# Nanobody designs against a BrnT family toxin

The target was a BrnT family toxin from Alphaproteobacteria.

Target sequence: MFEWDEKKNRSCKEERGFDFSIVHDFDFATAVIFADDRKDYGEIRYKAYNMIAGVLYNVVFTLRGQNLRIISIRRVHEKEGKRYGF

Starting nanobody (numbered sequentially, like the target): EVQLVESGGGLVQAGDSLRLSCTASGRTSGSPIVAWFRQAPGKEREFVSVIIRRTGSTDYADSVRGRFSISADSAKNTVYLQMNSLKPEDTAVYYCAVANFYYNRDTGRNDTEIHWGQGTQVTVSS

Predicted starting complex, target first:
């Protein structure tokens, strides 16, 4: 199951024009995923890259019990995408 | 249907080493995240180490960095935690967790499942 902070979810919608529910269209099974070594006390973050309808996204998330917690979602420009084979 | 079995725990002396194994049976996604957590008596479960099996990317809690090493054997569907220079404060039940990702045909949406092992006890005496 996915979860998120509703304040961050609203901020994403206001600033970027989509909310975190777009994650249900994100294919993690074929995504390029890395551990993000920037730490948030006692918790490790991951970043995942994949396409949704031809647009490349970066999803930052962590594991919380039975849930995958979404931290942020952003669109990815071409230069960054090429670094990960997109 | 995914089951995780931890093994390799035991009773050791301070300064000793142990190697834990986490073996998954059943179907996993092509890019699972495998993490180790531990829980000491009376404390909350805490992160220890993680590996992204597809890329080999790893990270560690500060308390174990430089002493513990995580690795994967994709052919055996197994992840290892090598624990060196063990200290009494490493005493805990160690759990592995796997995040699986799948397409849910019933909802038409991508989803995730997180599976936990039953744990293996590590006890480090002084």
């Amino acid at each position: 199951m996915f979860e998120w902070d509703e304040k961050k979810n609203r901020s994403c919608k206001e600033e970027r024009g989509f909310d975190f529910s777009i994650v249900h269209d994100f294919d993690f099974a074929t995504a390029v995923i890395f551990a993000d070594d920037r730490k948030d006390y006692g918790e490790i973050r991951y970043k995942a890259y994949n396409m949704i309808a031809g647009v490349l996204y970066n999803v930052v998330f962590t594991l919380r019990g039975q849930n995958l917690r979404i931290i942020s979602i952003r669109r990815v420009h071409e230069k960054e995408g090429k670094r990960y084979g997109f | 249907e995914v089951q995780l079995v931890e093994s390799g725990g035991g009773l050791v002396q301070a300064g000793d080493s142990l190697r834990l194994s986490c073996t998954a049976s059943g179907r996993t996604s092509g890019s699972p995240i495998v993490a180790w957590f531990r829980q000491a008596p009376g404390k909350e479960r805490e992160f220890v180490s993680v590996i992204i099996r597809r890329t080999g990317s790893t990270d560690y809690a500060d308390s174990v960095r430089g002493r513990f090493s995580i690795s994967a054997d994709s052919a055996k569907n197994t992840v290892y935690l090598q624990m060196n220079s063990l200290k009494p404060e490493d005493t805990a039940v160690y759990y592995c967790a796997v995040a699986n990702f799948y397409y849910n045909r019933d909802t038409g949406r991508n989803d995730t499942e997180i599976h936990w092992g039953q744990g293996t006890q590590v006890t480090v005496s002084s």

All structures and effects on binding were computed by structure prediction, and none was measured.

## The CDR loops and target residues 24–34

The first design carried T55Y in CDR2, where the threonine only grazed target I33 and F34. Predicted binding was unchanged. The tyrosine lay against target A31 and V32 and hydrogen-bonded to the A31 backbone, but these contacts brought no net benefit, and the starting nanobody remained the template.

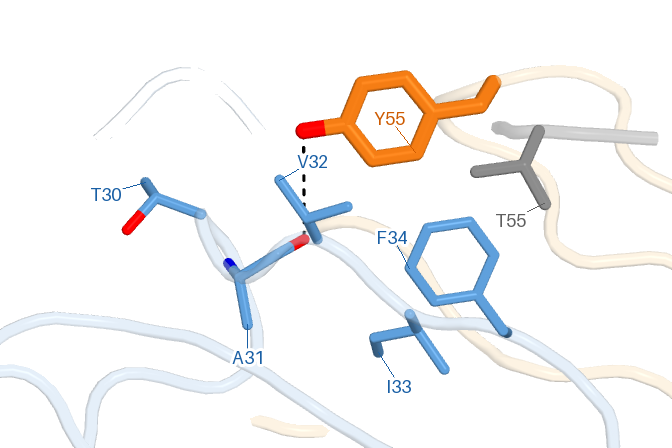
T55Y near target A31, V32, I33 and F34, with the old side chain in gray, the new one in orange and target residues in blue. In every panel, a dashed line is a polar contact in that particular model; the text goes by what most predictions agree on, which may be fewer bonds.

N110R replaced a CDR3 asparagine that hydrogen-bonded through its backbone to target H24, rested on F26 and bonded to the F26 backbone. The design scored level with the template. Arginine kept the bonds to H24 and formed a salt bridge with target D27, which may have just offset the lost F26 contacts.

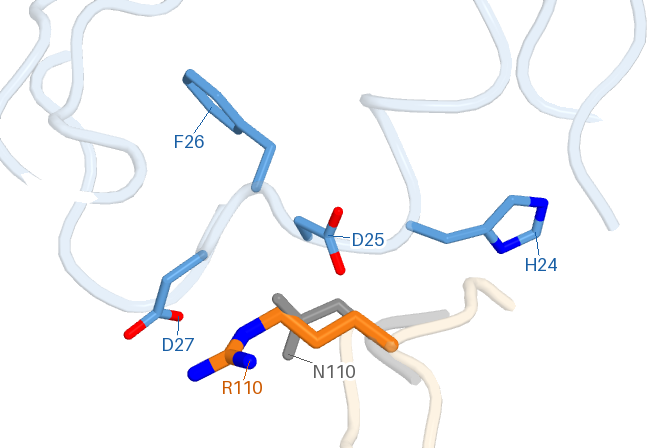
N110R with target H24, D25, F26 and D27.

S31T added a methyl group to a CDR1 serine that had no stable contact with the target. There was no predicted gain or loss. Threonine found no steady partner either, and the replacement was left out.

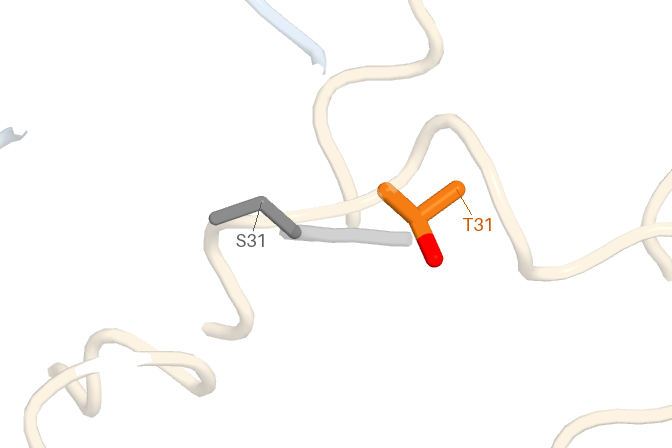
S31T, with the old binder laid onto the new pose and no target residue close enough to draw.

F101L exchanged a CDR3 phenylalanine that sat against target F28, A29 and L68. The predicted loss was large. The nanobody could no longer be placed reliably, so leucine's contacts were unknown. A broad, flat ring probably filled this hydrophobic patch better than a smaller aliphatic group could.

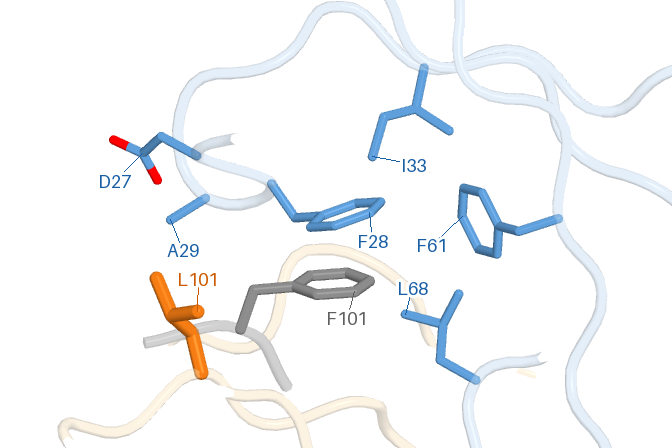
F101L among target F28, A29, F61 and L68.

N110G removed the side chain from the binder residue that met target H24 and F26. This design was a poorer predicted binder, with an uncertain binding mode. Glycine can still make backbone hydrogen bonds, but it offers no polar side chain and may have loosened the loop that presented them.

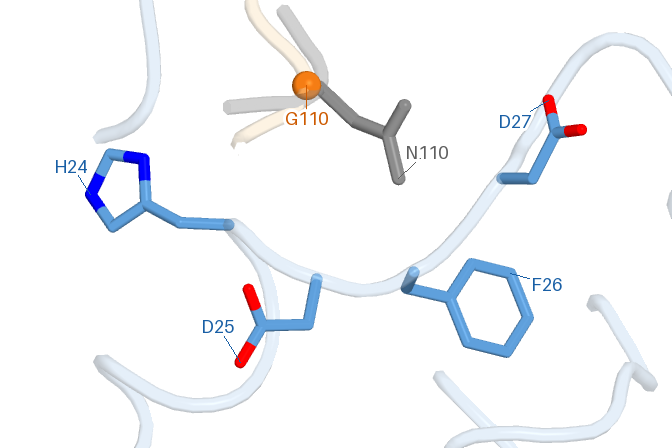
N110G beside target H24 through D27.

F101I put a β-branched side chain in place of the ring touching target F28, A29 and L68. It was far inferior by the score and gave no dependable model of the complex. Together with the leucine result, this suggested that the patch needed aromatic size and shape as well as hydrophobicity.

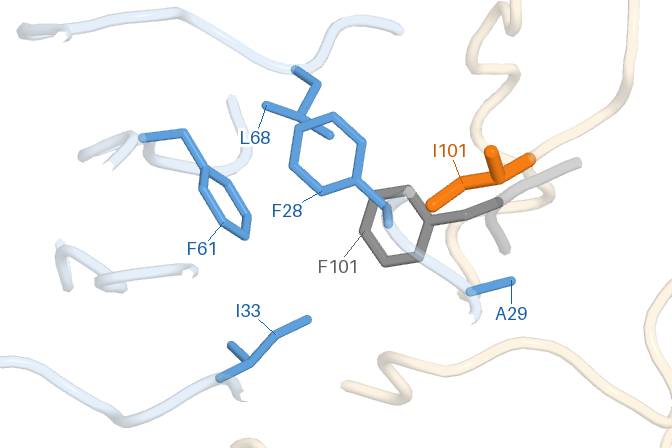
F101I with target F28, A29, F61 and L68.

## The target's strands and N-terminus

I33W enlarged the binder's CDR1 isoleucine, which nestled against target Y46 and F61. A large predicted loss followed. No trustworthy arrangement of the chains emerged, perhaps because the space beside those aromatic rings was too tight for an indole.

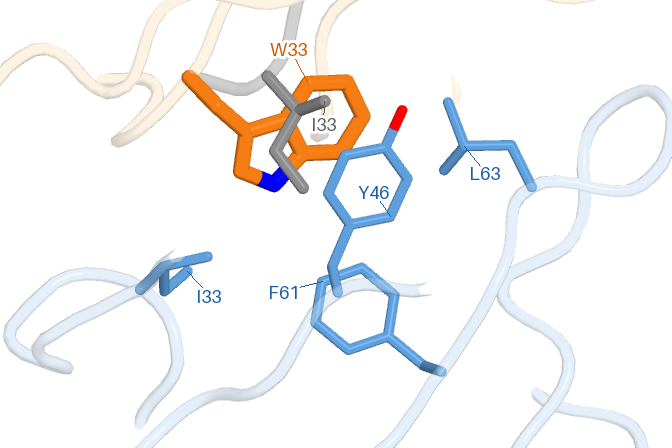
Binder I33W with target I33, Y46, F61 and L63.

N110L swapped the CDR3 amide beside target H24 and F26 for a hydrocarbon of similar size. The design was a much poorer predicted binder, and its position on the target was unresolved. Leucine's side chain cannot hydrogen-bond, which likely mattered next to exposed backbone groups and the acidic target residues D25 and D27.

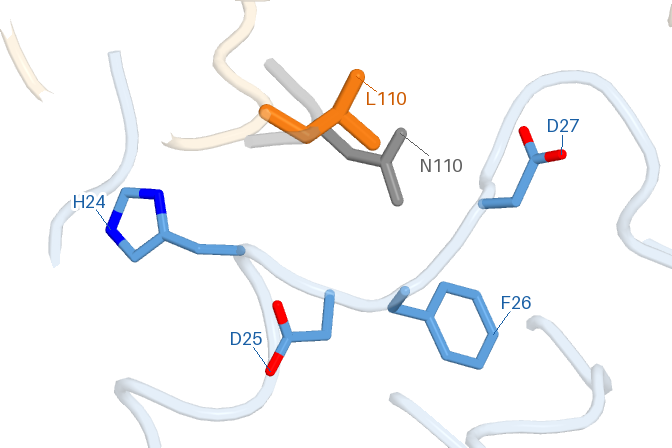
N110L next to target H24, D25, F26 and D27.

I52K introduced a charge in CDR2, where isoleucine contacted target I33, F34, A35 and Y46. It was inferior by the score. The complex was too uncertain to assign contacts, but burying a lysine on this largely nonpolar surface would be expected to cost hydration with little in return.

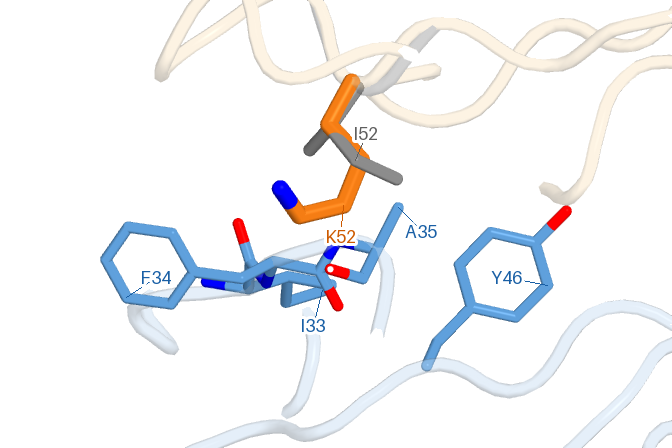
I52K laid onto the template's pose, with target I33, F34, A35 and Y46.

D111F changed a CDR3 aspartate that merely brushed target M1 and F2. The prediction held steady. Phenylalanine made only glancing contact with F2, and binder N110 lost a backbone hydrogen bond to target H24. The position seemed too peripheral to reward a ring, and the template was kept.

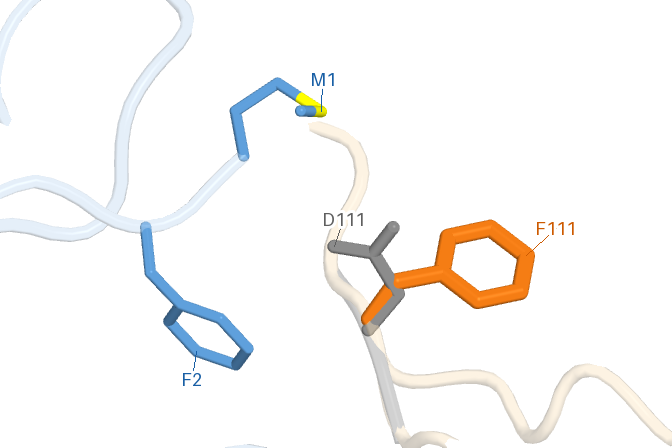
D111F near target M1 and F2.

## Around target residues 28–35 and L68

R54G removed a CDR2 arginine that lightly touched target A29, T30 and A31. The result was a predicted gain, and this design became the template. Glycine had no lasting target contact, but binder S57 now leaned on target F34. Shedding a long, underused side chain, or freeing the backbone, may have let CDR2 settle against the strand.

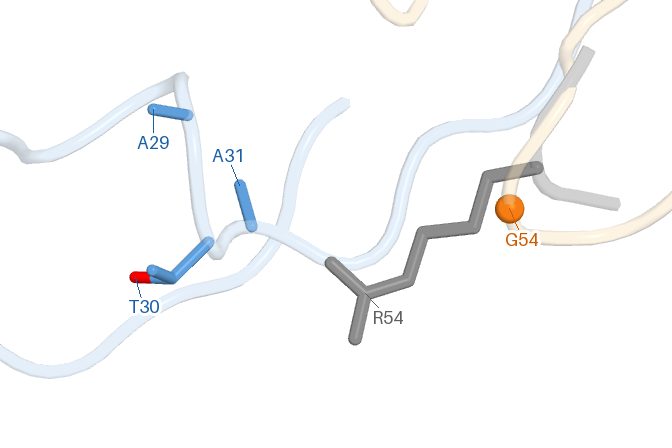
R54G with target A29, T30 and A31.

On the R54G template, P32V replaced a CDR1 proline that lay against target I33. The two designs were about equal by the score. Valine skimmed target F28, A29 and I33, apparently trading a firm contact for looser ones, and proline was retained.

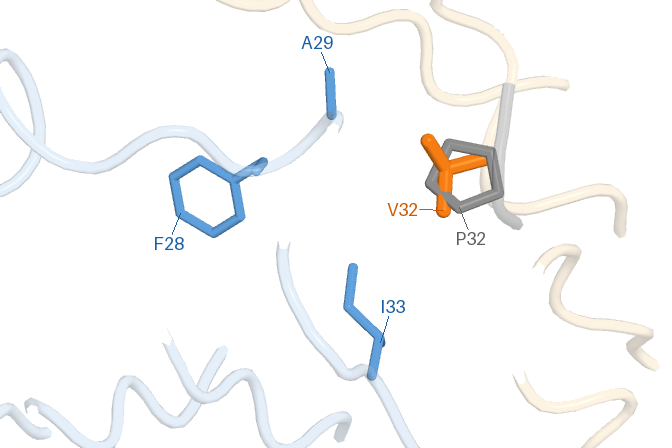
P32V beside target F28, A29 and I33.

T112I altered a CDR3 threonine that touched target M1, F2 and L68 and shared a backbone hydrogen bond with M1. This brought a predicted loss. Isoleucine kept only the L68 contact, and binder framework residue W116 lost its hydrogen bond to the target G65 backbone. Losing hold of the target's N-terminus was a plausible cause.

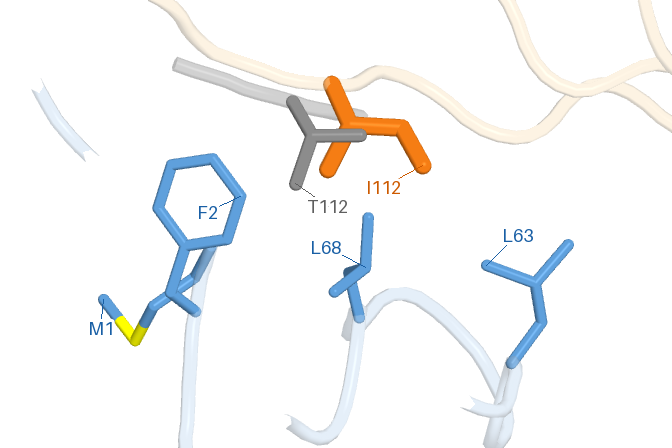
T112I with target M1, F2, L63 and L68.

S57W replaced the CDR2 serine that rested on target F34 and hydrogen-bonded to the A35 backbone. The design was far inferior by the score. Tryptophan contacted both residues but lacked the hydrogen bond, while binder P32 lost its packing on target I33 and binder T55 lost its bond to that residue's backbone. The bulky ring probably pushed the loops away from the strand.

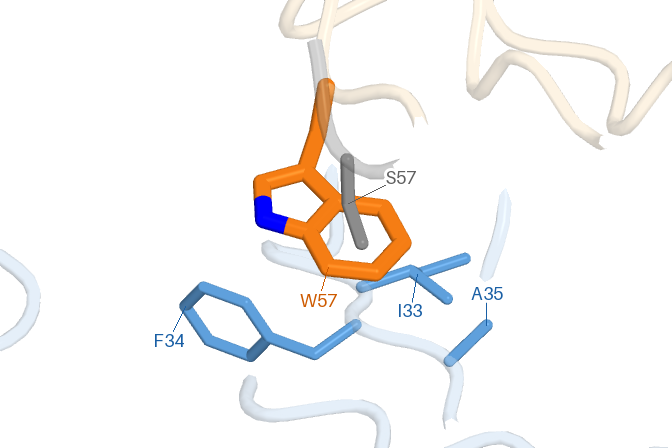
S57W against target I33, F34 and A35.

## CDR3 and CDR1 at the target's loops

N110H changed the CDR3 asparagine, which in this template still hydrogen-bonded to target H24 and the F26 backbone. The design was a better predicted binder and became the template, carrying R54G/N110H. Histidine gave up the F26 bond but kept the backbone bonds to H24 and lay along target H24, D25, F26 and D27. Binder I52 also gained contact with target A35. The imidazole likely suited this stretch by combining polarity with a flat packing surface.

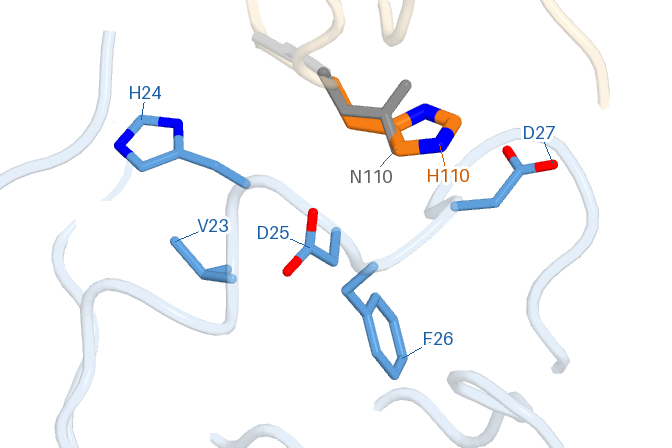
N110H alongside target V23, H24, D25, F26 and D27.

T112Y placed an aromatic ring where binder threonine met target M1, F2 and L68. A predicted gain resulted, and the replacement joined the template. Tyrosine retained that packing, reached target N67 and hydrogen-bonded to the backbones of M1 and L68. Unlike isoleucine, it offered a hydroxyl and a long reach, which may have helped it bridge these segments. Elsewhere, binder I33 gained contact with target L63, and binder D59 left target I44 for a salt bridge with K39, to which binder Y60 also hydrogen-bonded.

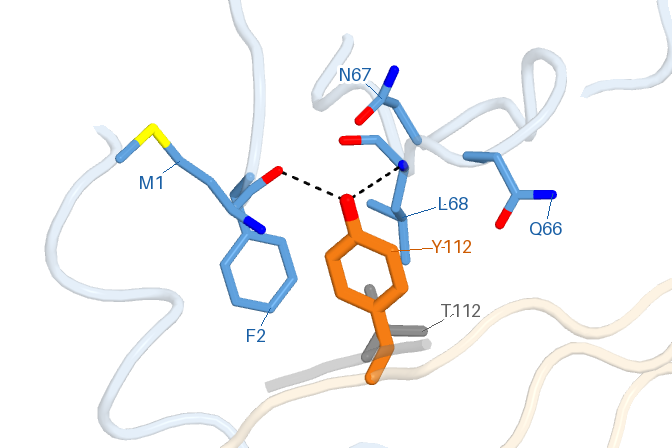
T112Y with target M1, F2, Q66, N67 and L68.

S31R lengthened the CDR1 serine, which by now shared a backbone hydrogen bond with target A29. Predicted binding stayed about the same. Arginine instead touched target T30 and hydrogen-bonded to the T30 and A31 backbones, seemingly an even exchange, and it was not adopted.

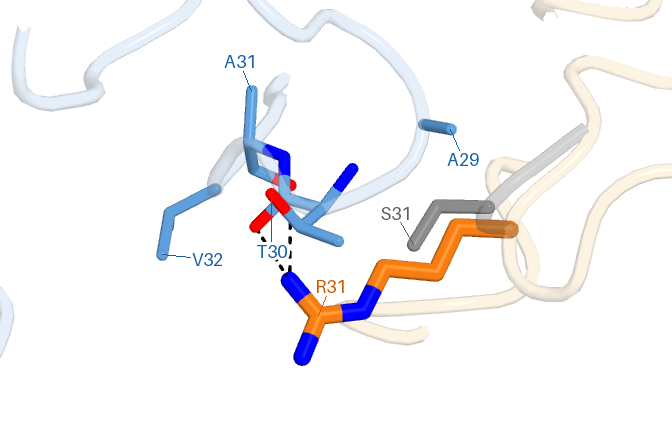
S31R near target A29, T30, A31 and V32.

## The complete interface

The best design combined R54G/N110H/T112Y. It was a far better predicted binder than the starting nanobody, and its interface was modelled with confidence.

Final sequence: EVQLVESGGGLVQAGDSLRLSCTASGRTSGSPIVAWFRQAPGKEREFVSVIIRGTGSTDYADSVRGRFSISADSAKNTVYLQMNSLKPEDTAVYYCAVANFYYNRDTGRHDYEIHWGQGTQVTVSS

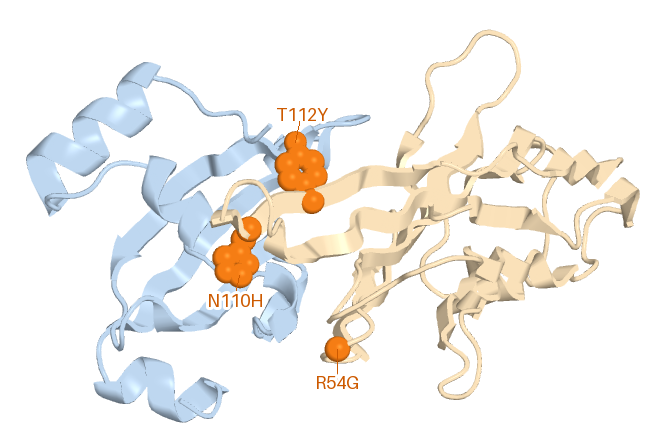
The whole final complex, with the target in pale blue, the binder in pale orange and the side chains that differ from the start as orange spheres.

The predictions favored a closely fitted hydrophobic center. Binder 101 needed an aromatic ring against target F28, A29, F61 and L68. Isoleucine suited binder 33, facing target Y46, F61 and L63, and binder 52, facing target I33–A35 and Y46. Binder F47, V50, A99, I114 and W116 extended the contact surface but were never varied.

Around that center, the predictions favored polar rings in CDR3: histidine at 110 along target H24–D27, and tyrosine at 112 between the target's N-terminus and L68. In CDR2 they favored small residues, with glycine at 54 and a serine at 57 that could hydrogen-bond to the target backbone. Changes at binder 31, 32, 55 and 111 made little predicted difference, even when they added contacts.

The replacements to avoid, by these predictions, were tryptophan at binder 33 or 57, lysine at 52, leucine or isoleucine at 101, glycine or leucine at 110, and isoleucine at 112.